# Nanobody variants against an HPr domain-containing protein

The target is an HPr domain-containing protein from Bacteria candidate phyla.

Target sequence: MIREKITILNENGLHALPASRFVRLAEKFKSDVTIAKDDVEVSGKSIMGILTLACEKGSKVVLTTSGDDEEKAMNALRKILEGQD

Starting nanobody, numbered sequentially along the chain: QVQLVESGGGMVQPGGSLRLSCAASGFTSRILYMSWVRRAPGKGPEWVSTISMKNGKTSYADSVKGRFTISRDNAKNTLYLQMNSLKPEDTALYYCTALARPPGGSSRIAKDYWGQGTQVTVSS

Computed backbone of the complex, before any changes:
Amino acid sequence: MIREKITILNENGLHALPASRFVRLAEKFKSDVTIAKDDVEVSGKSIMGILTLACEKGSKVVLTTSGDDEEKAMNALRKILEGQD
Amino acid sequence: QVQLVESGGGMVQPGGSLRLSCAASGFTSRILYMSWVRRAPGKGPEWVSTISMKNGKTSYADSVKGRFTISRDNAKNTLYLQMNSLKPEDTALYYCTALARPPGGSSRIAKDYWGQGTQVTVSS
């Protein structure tokens, strides 16, 4: 299990297109993926969970990946949150 | 049993207003967030607005800022969406959603709950 505190640097936060990209990528990994904001935790594979969390640029979140491919999942998903993809 | 029931949809001319309501019942754990999400014909779901049930903080999609207002009545466990200056592109099935922990479960992961939707149609 890998757990990282990440500040969202993506200009659009996790709305619309970035949320869709995040979920599609998370679904490719076998690891469990969760994202938490203000102690509210949702599945990173649920588009509606991500959208309802309403993350904006500057939001501080905790990304958690757990499974056989947890390092690859963390590295890939962090890039989306930090605006590198 | 958890239920979200929307009402207040209908037909309206461009520039008109509607107020949507959502009655929440059957939640045994605290609702963390409530939101409105809409689905236009042939499109996927689009987030509209969210209110935090803890501190009342609201947020809106850019497409509705300044025109829509989300609010709640804590005494009635009811969510509202005031929609002003309606445009044809606001035509959609509007869903009330809640983010809450499942009843009786041990999971800390919140689950999204959905109503049946209420239709809003904006046309001349």

All structures and binding outcomes here are computed predictions rather than measurements.

## 1. A110V

Problem: Ala110, in the binder's CDR3, forms a backbone-to-backbone hydrogen bond with target Glu41. Is predicted binding lost with A110V?

Solution: Yes, predicted binding declines, and the starting design remains the current lead. The complex cannot be modelled reliably, so the cause is uncertain, but branched valine may crowd a spot where the two backbones meet.

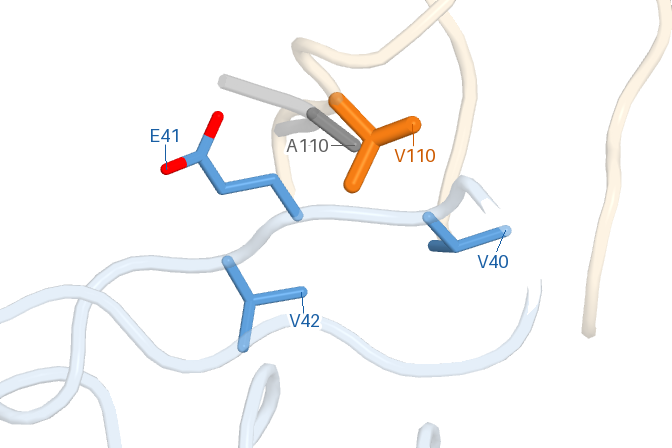
A110V near target Val40, Glu41 and Val42, with the old side chain gray, the new one orange and target residues blue. In every panel, a dashed line is a polar contact in that particular model; the text counts only contacts that most of the models share.

## 2. L32Y/Y33L/D112W

Problem: Binder Leu32 and Tyr33, in CDR1, rest on target Val40, while CDR3 Asp112 grazes target Ser46, Met48 and Gly49. Determine whether predicted binding rises after L32Y/Y33L/D112W.

Solution: No, it is predicted to fall, and the current lead stands. No dependable binding arrangement emerges. The larger rings at 32 and 112 may be hard to accommodate, but this design cannot separate the three mutations.

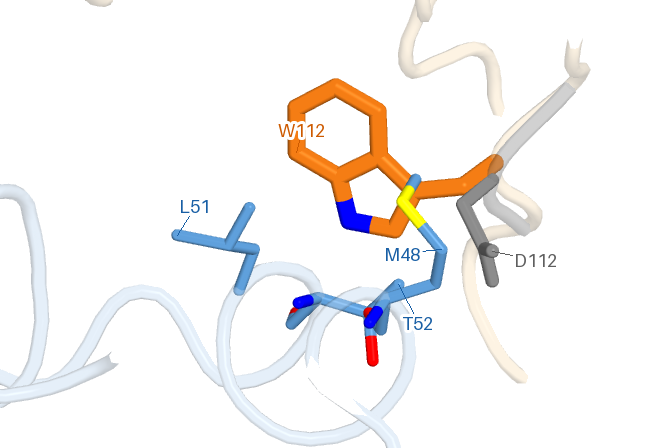
D112W near target Met48, Leu51 and Thr52, with the old binder overlaid on the new pose.

## 3. Y33E

Problem: Binder Tyr33 lies against Val40, on a target strand. Estimate whether Y33E improves, impairs, or maintains binding.

Solution: It likely impairs binding, according to the prediction, and is not kept. The binder's placement becomes uncertain. A plausible reason is that charged glutamate gives up water reluctantly and gains little from a valine neighbor.

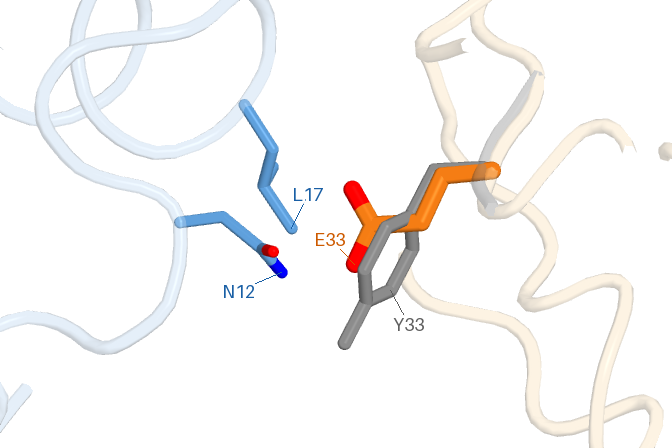
Y33E with target Asn12 and Leu17, the old binder overlaid on the new pose.

## 4. Y33L

Problem: The ring of binder Tyr33 contacts target Val40. Assess whether Y33L alone damages binding to the target.

Solution: It doesn't; predicted binding improves, and this design becomes the current lead. Leu33 keeps the contact with target Val40 and also reaches target Leu53, suggesting that an aliphatic side chain fits between them better than a phenol ring. The decline in design 2 therefore probably involves L32Y, D112W or both.

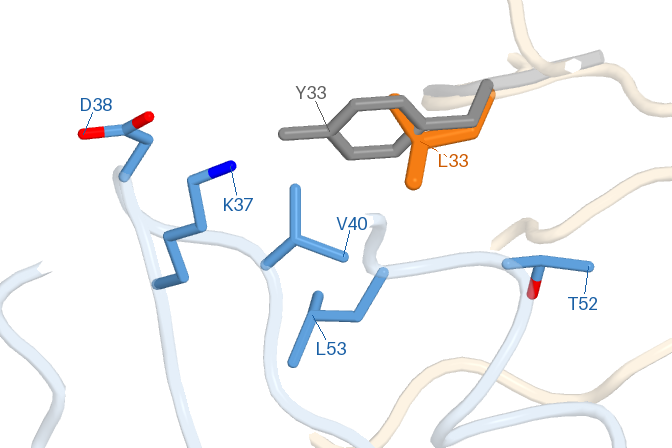
Y33L among target Lys37, Asp38, Val40, Thr52 and Leu53.

## 5. L33Q/T58P

Problem: Binder Leu33 touches target Val40 and Leu53, whereas CDR2 Thr58 has no consistent partner on the target. Does L33Q/T58P confer improved recognition of the target?

Solution: No, predicted recognition worsens sharply, leaving no trustworthy model of the complex, and both mutations are dropped. Glutamine brings a polar amide to a hydrophobic patch, and proline may distort the binder's backbone. Either could be responsible.

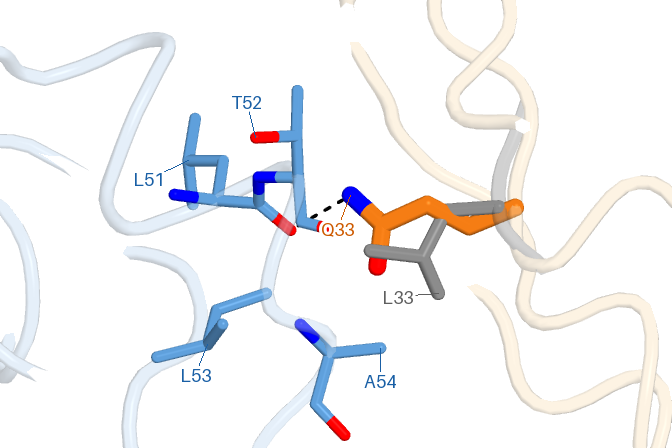
L33Q near target Leu51, Thr52, Leu53 and Ala54, with the old binder superposed on the new pose.

## 6. L99A/R101Y/A110N

Problem: In CDR3, Leu99 sits against target Val42 and Thr52, Arg101 brushes target Asp39, and Ala110 pairs with the backbone of target Glu41. Is predicted binding lost with L99A/R101Y/A110N?

Solution: Yes, predicted binding declines steeply, so the current lead is unchanged. The new contacts cannot be assigned with confidence. Trimming Leu99 probably removes hydrophobic packing, though the larger residues at 101 and 110 may also contribute.

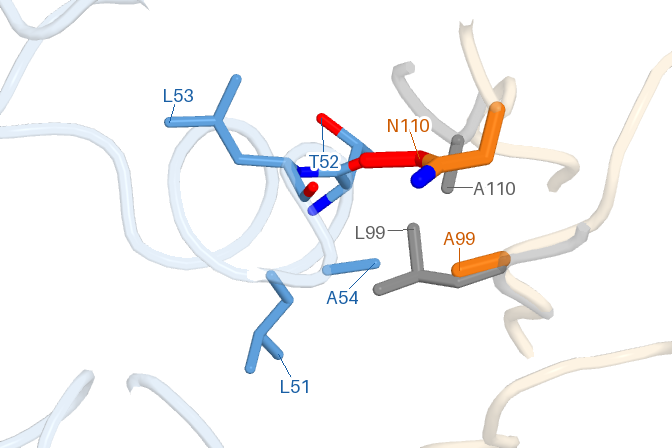
L99A and A110N with target Leu51, Thr52, Leu53 and Ala54, the old binder superposed on the new pose.

## 7. T97V/G104S/D112E

Problem: In CDR3, Thr97 only skims target Thr52, Gly104 makes no lasting contact, and Asp112 lightly touches target Ser46 and Met48. Determine whether predicted binding rises after T97V/G104S/D112E.

Solution: Yes, predicted binding rises greatly, and all three mutations enter the current lead. Val97 packs against target Met48, while Glu112 hydrogen-bonds to target Ser46 and rests on Gly49. Elsewhere, binder Leu33 gains packing and Ser35 a hydrogen bond with target Thr52, and binder Val37 reaches target Leu51. Binder Pro45 loses contact with target Met48, as does binder Ile109 with target Glu41.

Replacing a hydroxyl with a methyl at 97 plausibly suits the nonpolar methionine, and glutamate reaches farther than aspartate, but this design cannot credit any one mutation.

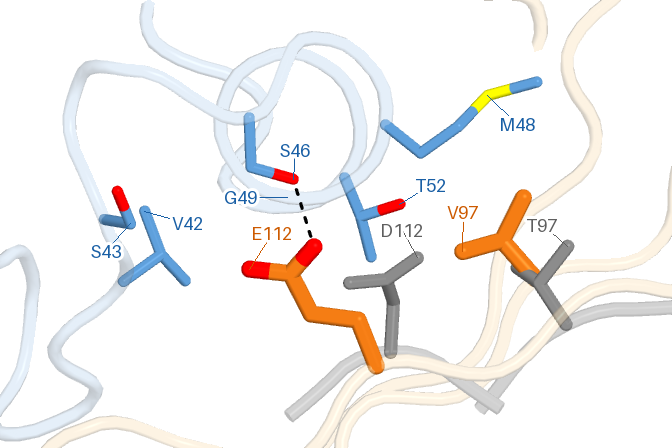
D112E and T97V near target Ser46, Met48, Gly49 and Thr52.

## 8. K111N/E112A

Problem: CDR3 Lys111 has no steady partner, while neighboring Glu112 hydrogen-bonds to target Ser46 and contacts Gly49. Estimate whether K111N/E112A improves, impairs, or maintains binding.

Solution: It likely improves binding, as modelled, and the pair joins the current lead. Ala112 packs against target Met48, Asn111 has no regular target contact, and binder Ile109 regains target Glu41. The hydrogen bond to target Ser46 appears dispensable, perhaps because it scarcely repays the cost of partly burying a charge. An indirect effect of K111N remains possible.

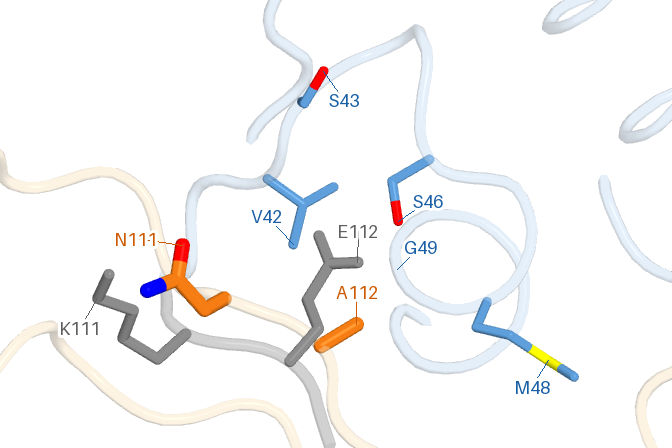
E112A and K111N near target Val42, Ser43, Ser46, Met48 and Gly49.

## 9. T50P/S59F

Problem: In CDR2, Thr50 packs against target Thr52 and hydrogen-bonds to its backbone, while Ser59 grazes target Ala54. Assess whether T50P/S59F damages binding to the target.

Solution: It does; predicted binding suffers badly, and neither mutation is kept. Pro50 contacts target Ala54 instead of Thr52, and Phe59 merely brushes target Lys37 and Glu56. Binder Leu33, Ser35 and Pro45 lose their packing on target Leu53, hydrogen bond to Thr52 and packing on Ile47, respectively. Proline lacks threonine's hydroxyl and may disturb the binding face, although S59F could share the blame.

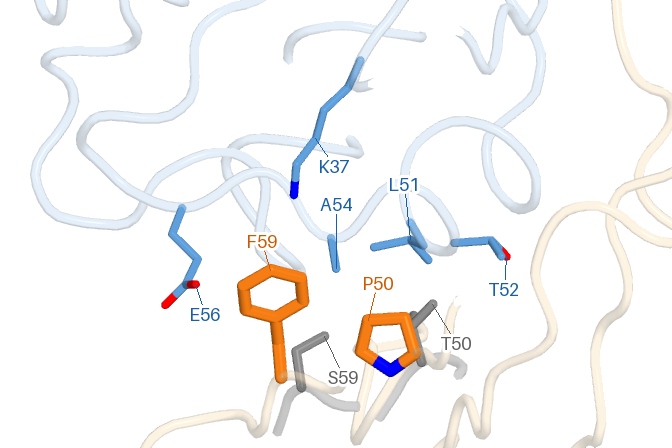
T50P and S59F near target Lys37, Thr52, Ala54 and Glu56.

## 10. R108N

Problem: CDR3 Arg108 makes only glancing contact with target Glu41. Does R108N confer improved recognition of the target?

Solution: No; predicted recognition is essentially unaffected, and the current lead keeps Arg108. Asn108 touches target Glu41 just as lightly. Arginine and glutamate can form a salt bridge, but this pair seems to contribute little.

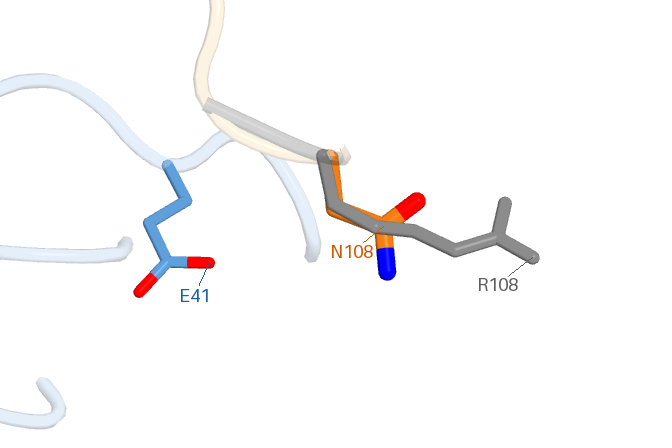
R108N beside target Glu41.

## 11. L99H

Problem: Binder Leu99 bridges target Val42, on a strand, and Thr52, on a helix. Is predicted binding lost with L99H?

Solution: Yes, predicted binding declines severely, and Leu99 stays. The variant has no reliable docking position. Histidine's flat, polar ring probably fits poorly in a space that leucine fills with hydrocarbon, which is consistent with the suspected cost of L99A in design 6.

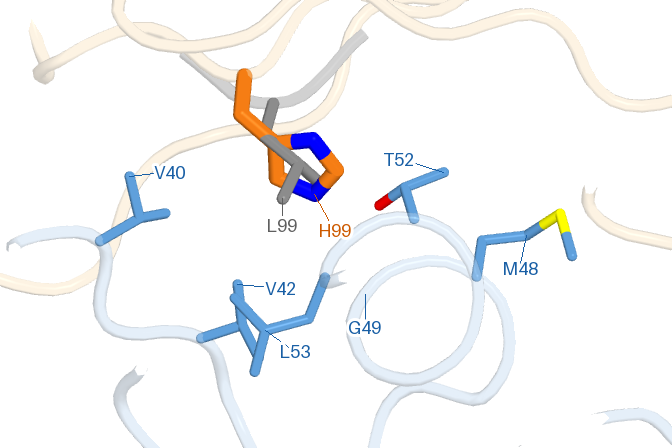
L99H among target Val40, Val42, Met48, Thr52 and Leu53.

## 12. V97S

Problem: Binder Val97 rests against Met48 on the target helix. Determine whether predicted binding rises after V97S.

Solution: No, it falls in the prediction, so Val97 is retained. Ser97 gives up target Met48 and hydrogen-bonds to Thr52. Binder Ser35 shifts its hydrogen bond to that threonine's backbone, and nearby packing rearranges, with binder Leu33 losing target Val40. The new polar bond apparently fails to make up for the lost hydrophobic contacts.

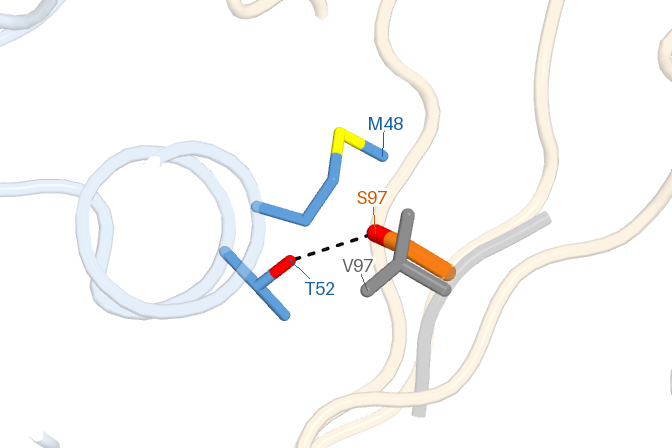
V97S beside target Met48 and Thr52.

## 13. L33V/L99G

Problem: Binder Leu33 contacts target Val40, Thr52 and Leu53, and binder Leu99 contacts target Val42 and Thr52. Estimate whether L33V/L99G improves, impairs, or maintains binding.

Solution: It likely impairs binding, by a large predicted margin, and the current lead holds. The modelled complex is too uncertain to interpret. Shortening one leucine and removing the other's side chain probably hollows out the hydrophobic center of the interface, though each mutation's share is unknown.

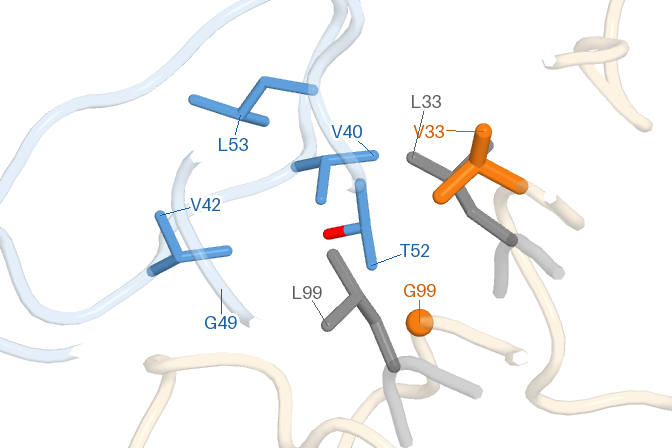
L33V and L99G near target Val40, Val42, Thr52 and Leu53.

## 14. A110P

Problem: Binder Ala110 is hydrogen-bonded to target Glu41, main chain to main chain. Assess whether A110P damages binding to the target.

Solution: It does; predicted binding suffers, and Ala110 stays. Pro110 packs against target Glu41 without the hydrogen bond, and binder Leu32 loses target Val40. Proline has no amide hydrogen to donate. Valine has one yet also fares worse in design 1, so the position probably needs both an ordinary backbone and a small side chain.

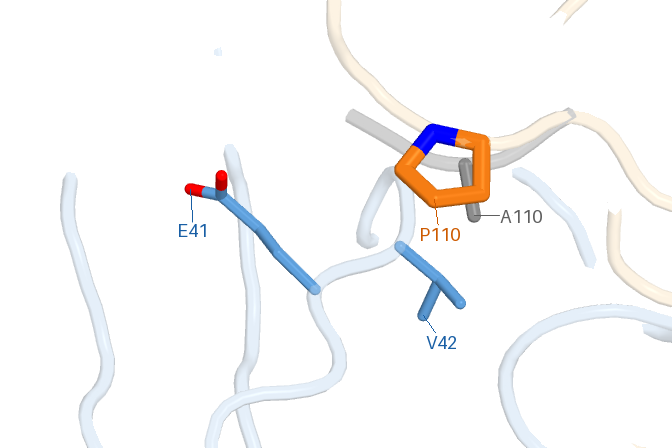
A110P beside target Glu41 and Val42.

## 15. S35D/R108H

Problem: CDR1 Ser35 packs against and hydrogen-bonds to target Thr52, while binder Arg108 skims target Glu41. Does S35D/R108H confer improved recognition of the target?

Solution: No, predicted recognition worsens greatly, with no credible bound arrangement, and the pair is dropped. Since position 108 tolerates asparagine, suspicion falls on Asp35, which would bury a charge in close quarters. Neither mutation is tested alone, however.

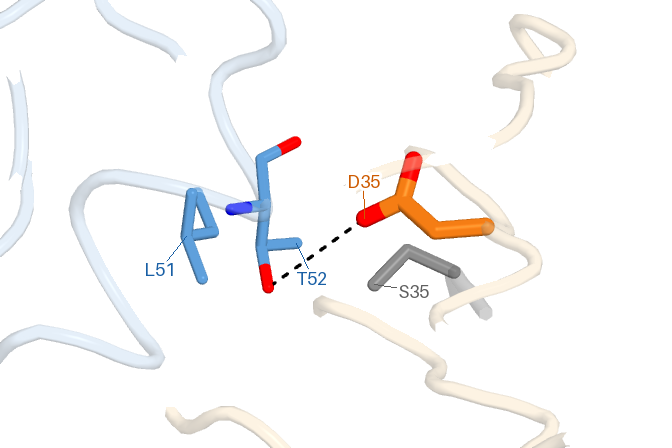
S35D beside target Leu51 and Thr52.

## 16. L33D

Problem: Binder Leu33 nestles among target Val40, Thr52 and Leu53. Is predicted binding lost with L33D?

Solution: Yes, predicted binding declines sharply, and the current lead keeps leucine. Asp33 hardly reaches target Thr52, and binder Ser35 and Thr50 both lose their hydrogen bonds to that residue. A short, charged side chain seems unable to cover this nonpolar patch, in line with the glutamate and glutamine designs.

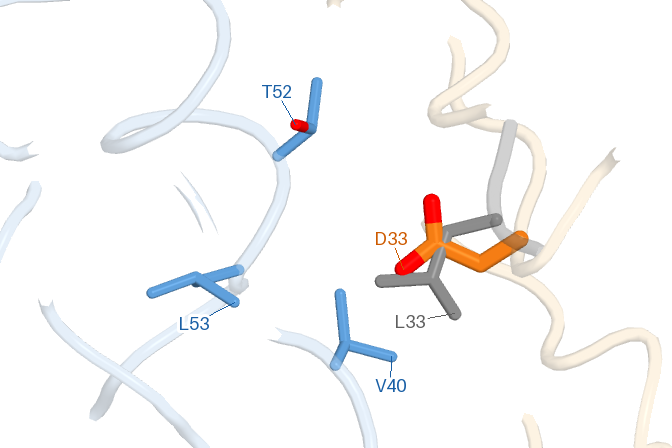
L33D near target Val40, Thr52 and Leu53.

## 17. M34S/S35R/T50H

Problem: Binder Met34, in CDR1, lightly touches target Thr52, to which binder Ser35 and Thr50 both hydrogen-bond. Determine whether predicted binding rises after M34S/S35R/T50H.

Solution: No, predicted binding falls steeply, and none of the three is carried forward. The binder cannot be placed with confidence. Arginine and histidine may be too bulky to replace the small hydroxyl-bearing residues, and losing Met34, which usually points into a nanobody's core, may loosen the fold.

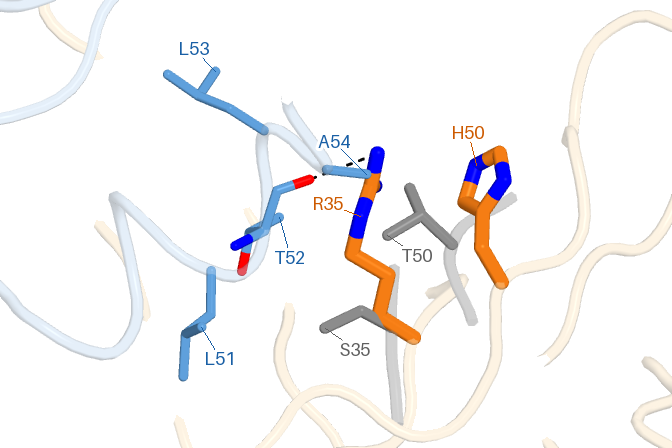
S35R and T50H near target Leu51, Thr52, Leu53 and Ala54.

## 18. I109F

Problem: CDR3 Ile109 lies across the target's strand residues Thr34, Glu41 and Val42. Estimate whether I109F improves, impairs, or maintains binding.

Solution: It likely maintains binding, as computed, and Ile109 remains in the current lead. Phe109 keeps target Glu41 and Val42 and trades Thr34 for Ser43. Binder Arg108 gains packing on target Asp39 and a backbone hydrogen bond with Glu41. The site seems to accept either hydrophobic shape, and the contacts do not explain why these additions bring no benefit.

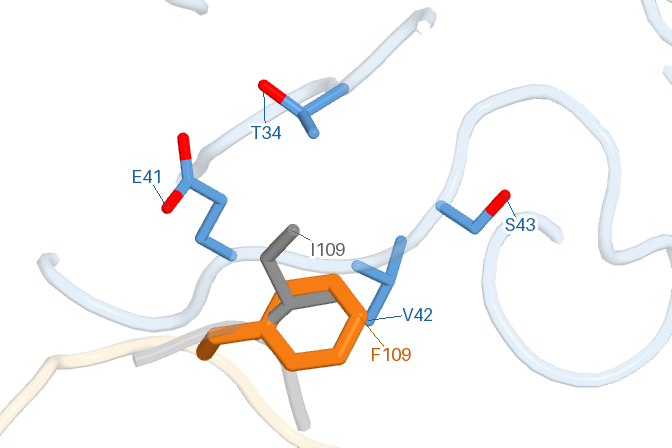
I109F near target Thr34, Glu41, Val42 and Ser43.

## 19. V97T

Problem: Binder Val97 contacts target Met48. Assess whether V97T, which restores the starting residue, damages binding to the target.

Solution: It does; predicted binding suffers, and valine is kept. Thr97 leaves target Met48 to pack against and hydrogen-bond to Thr52. Among other shifts, binder Thr50 loses its bond to that residue's backbone and binder Leu33 loses target Val40. Threonine and valine are similar in shape, so polarity is the likely cause, as with serine. This supports a contribution from T97V in design 7.

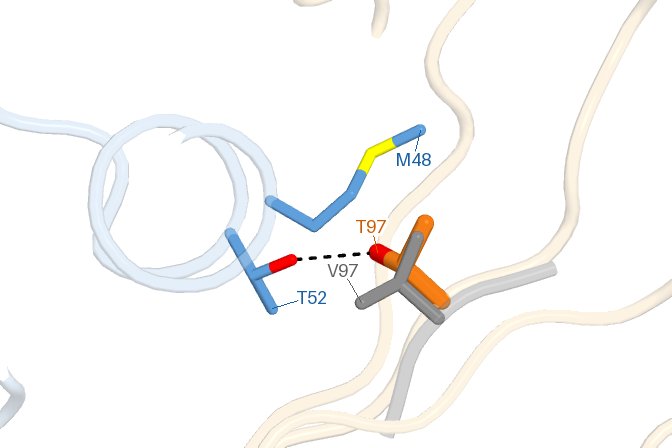
V97T beside target Met48 and Thr52.

## What the predictions favor

The best overall is design 8, which carries Y33L/T97V/G104S/K111N/D112A and is predicted to bind far better than the start, with a confidently modelled interface.

Final sequence: QVQLVESGGGMVQPGGSLRLSCAASGFTSRILLMSWVRRAPGKGPEWVSTISMKNGKTSYADSVKGRFTISRDNAKNTLYLQMNSLKPEDTALYYCVALARPPSGSSRIANAYWGQGTQVTVSS

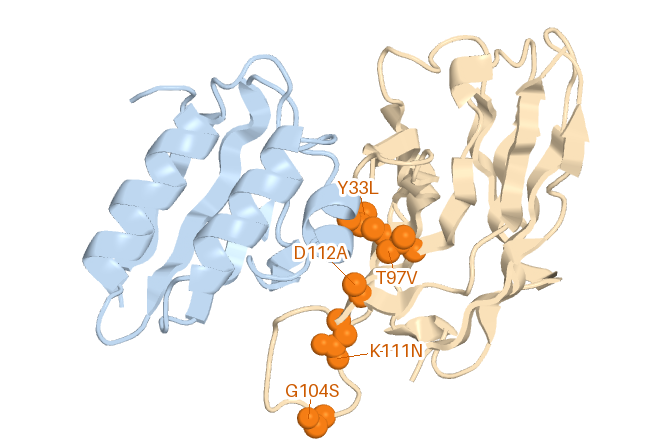
The whole final complex, with the target pale blue, the binder pale orange and side chains that differ from the start as orange spheres.

The predictions favor hydrophobic cover over the target's strand residues Val40 and Val42 and its helix from Ile47 to Leu53. Leucines at binder positions 33 and 99 span the two, with Leu32 alongside. Binder Val97 and Ala112 join framework Val37, Tyr95 and Trp114 around target Met48. Framework Pro45 and Trp47 extend the cover to target Leu51, and the tryptophan also pairs its backbone with target His15.

The favored polar contacts come from small residues: binder Ser35 and Thr50 bond to target Thr52, and binder Ala110 bonds through its backbone to target Glu41. There is more freedom at binder position 108, which accepts asparagine, and at 109, which accepts phenylalanine.

In the binder, the predictions argue against negative charge at 33, a hydroxyl at 97, histidine at 99, and valine or proline at 110. Combined mutations suggest, less firmly, avoiding a shortened side chain at 99, charge or bulk at 35, and proline or histidine at 50.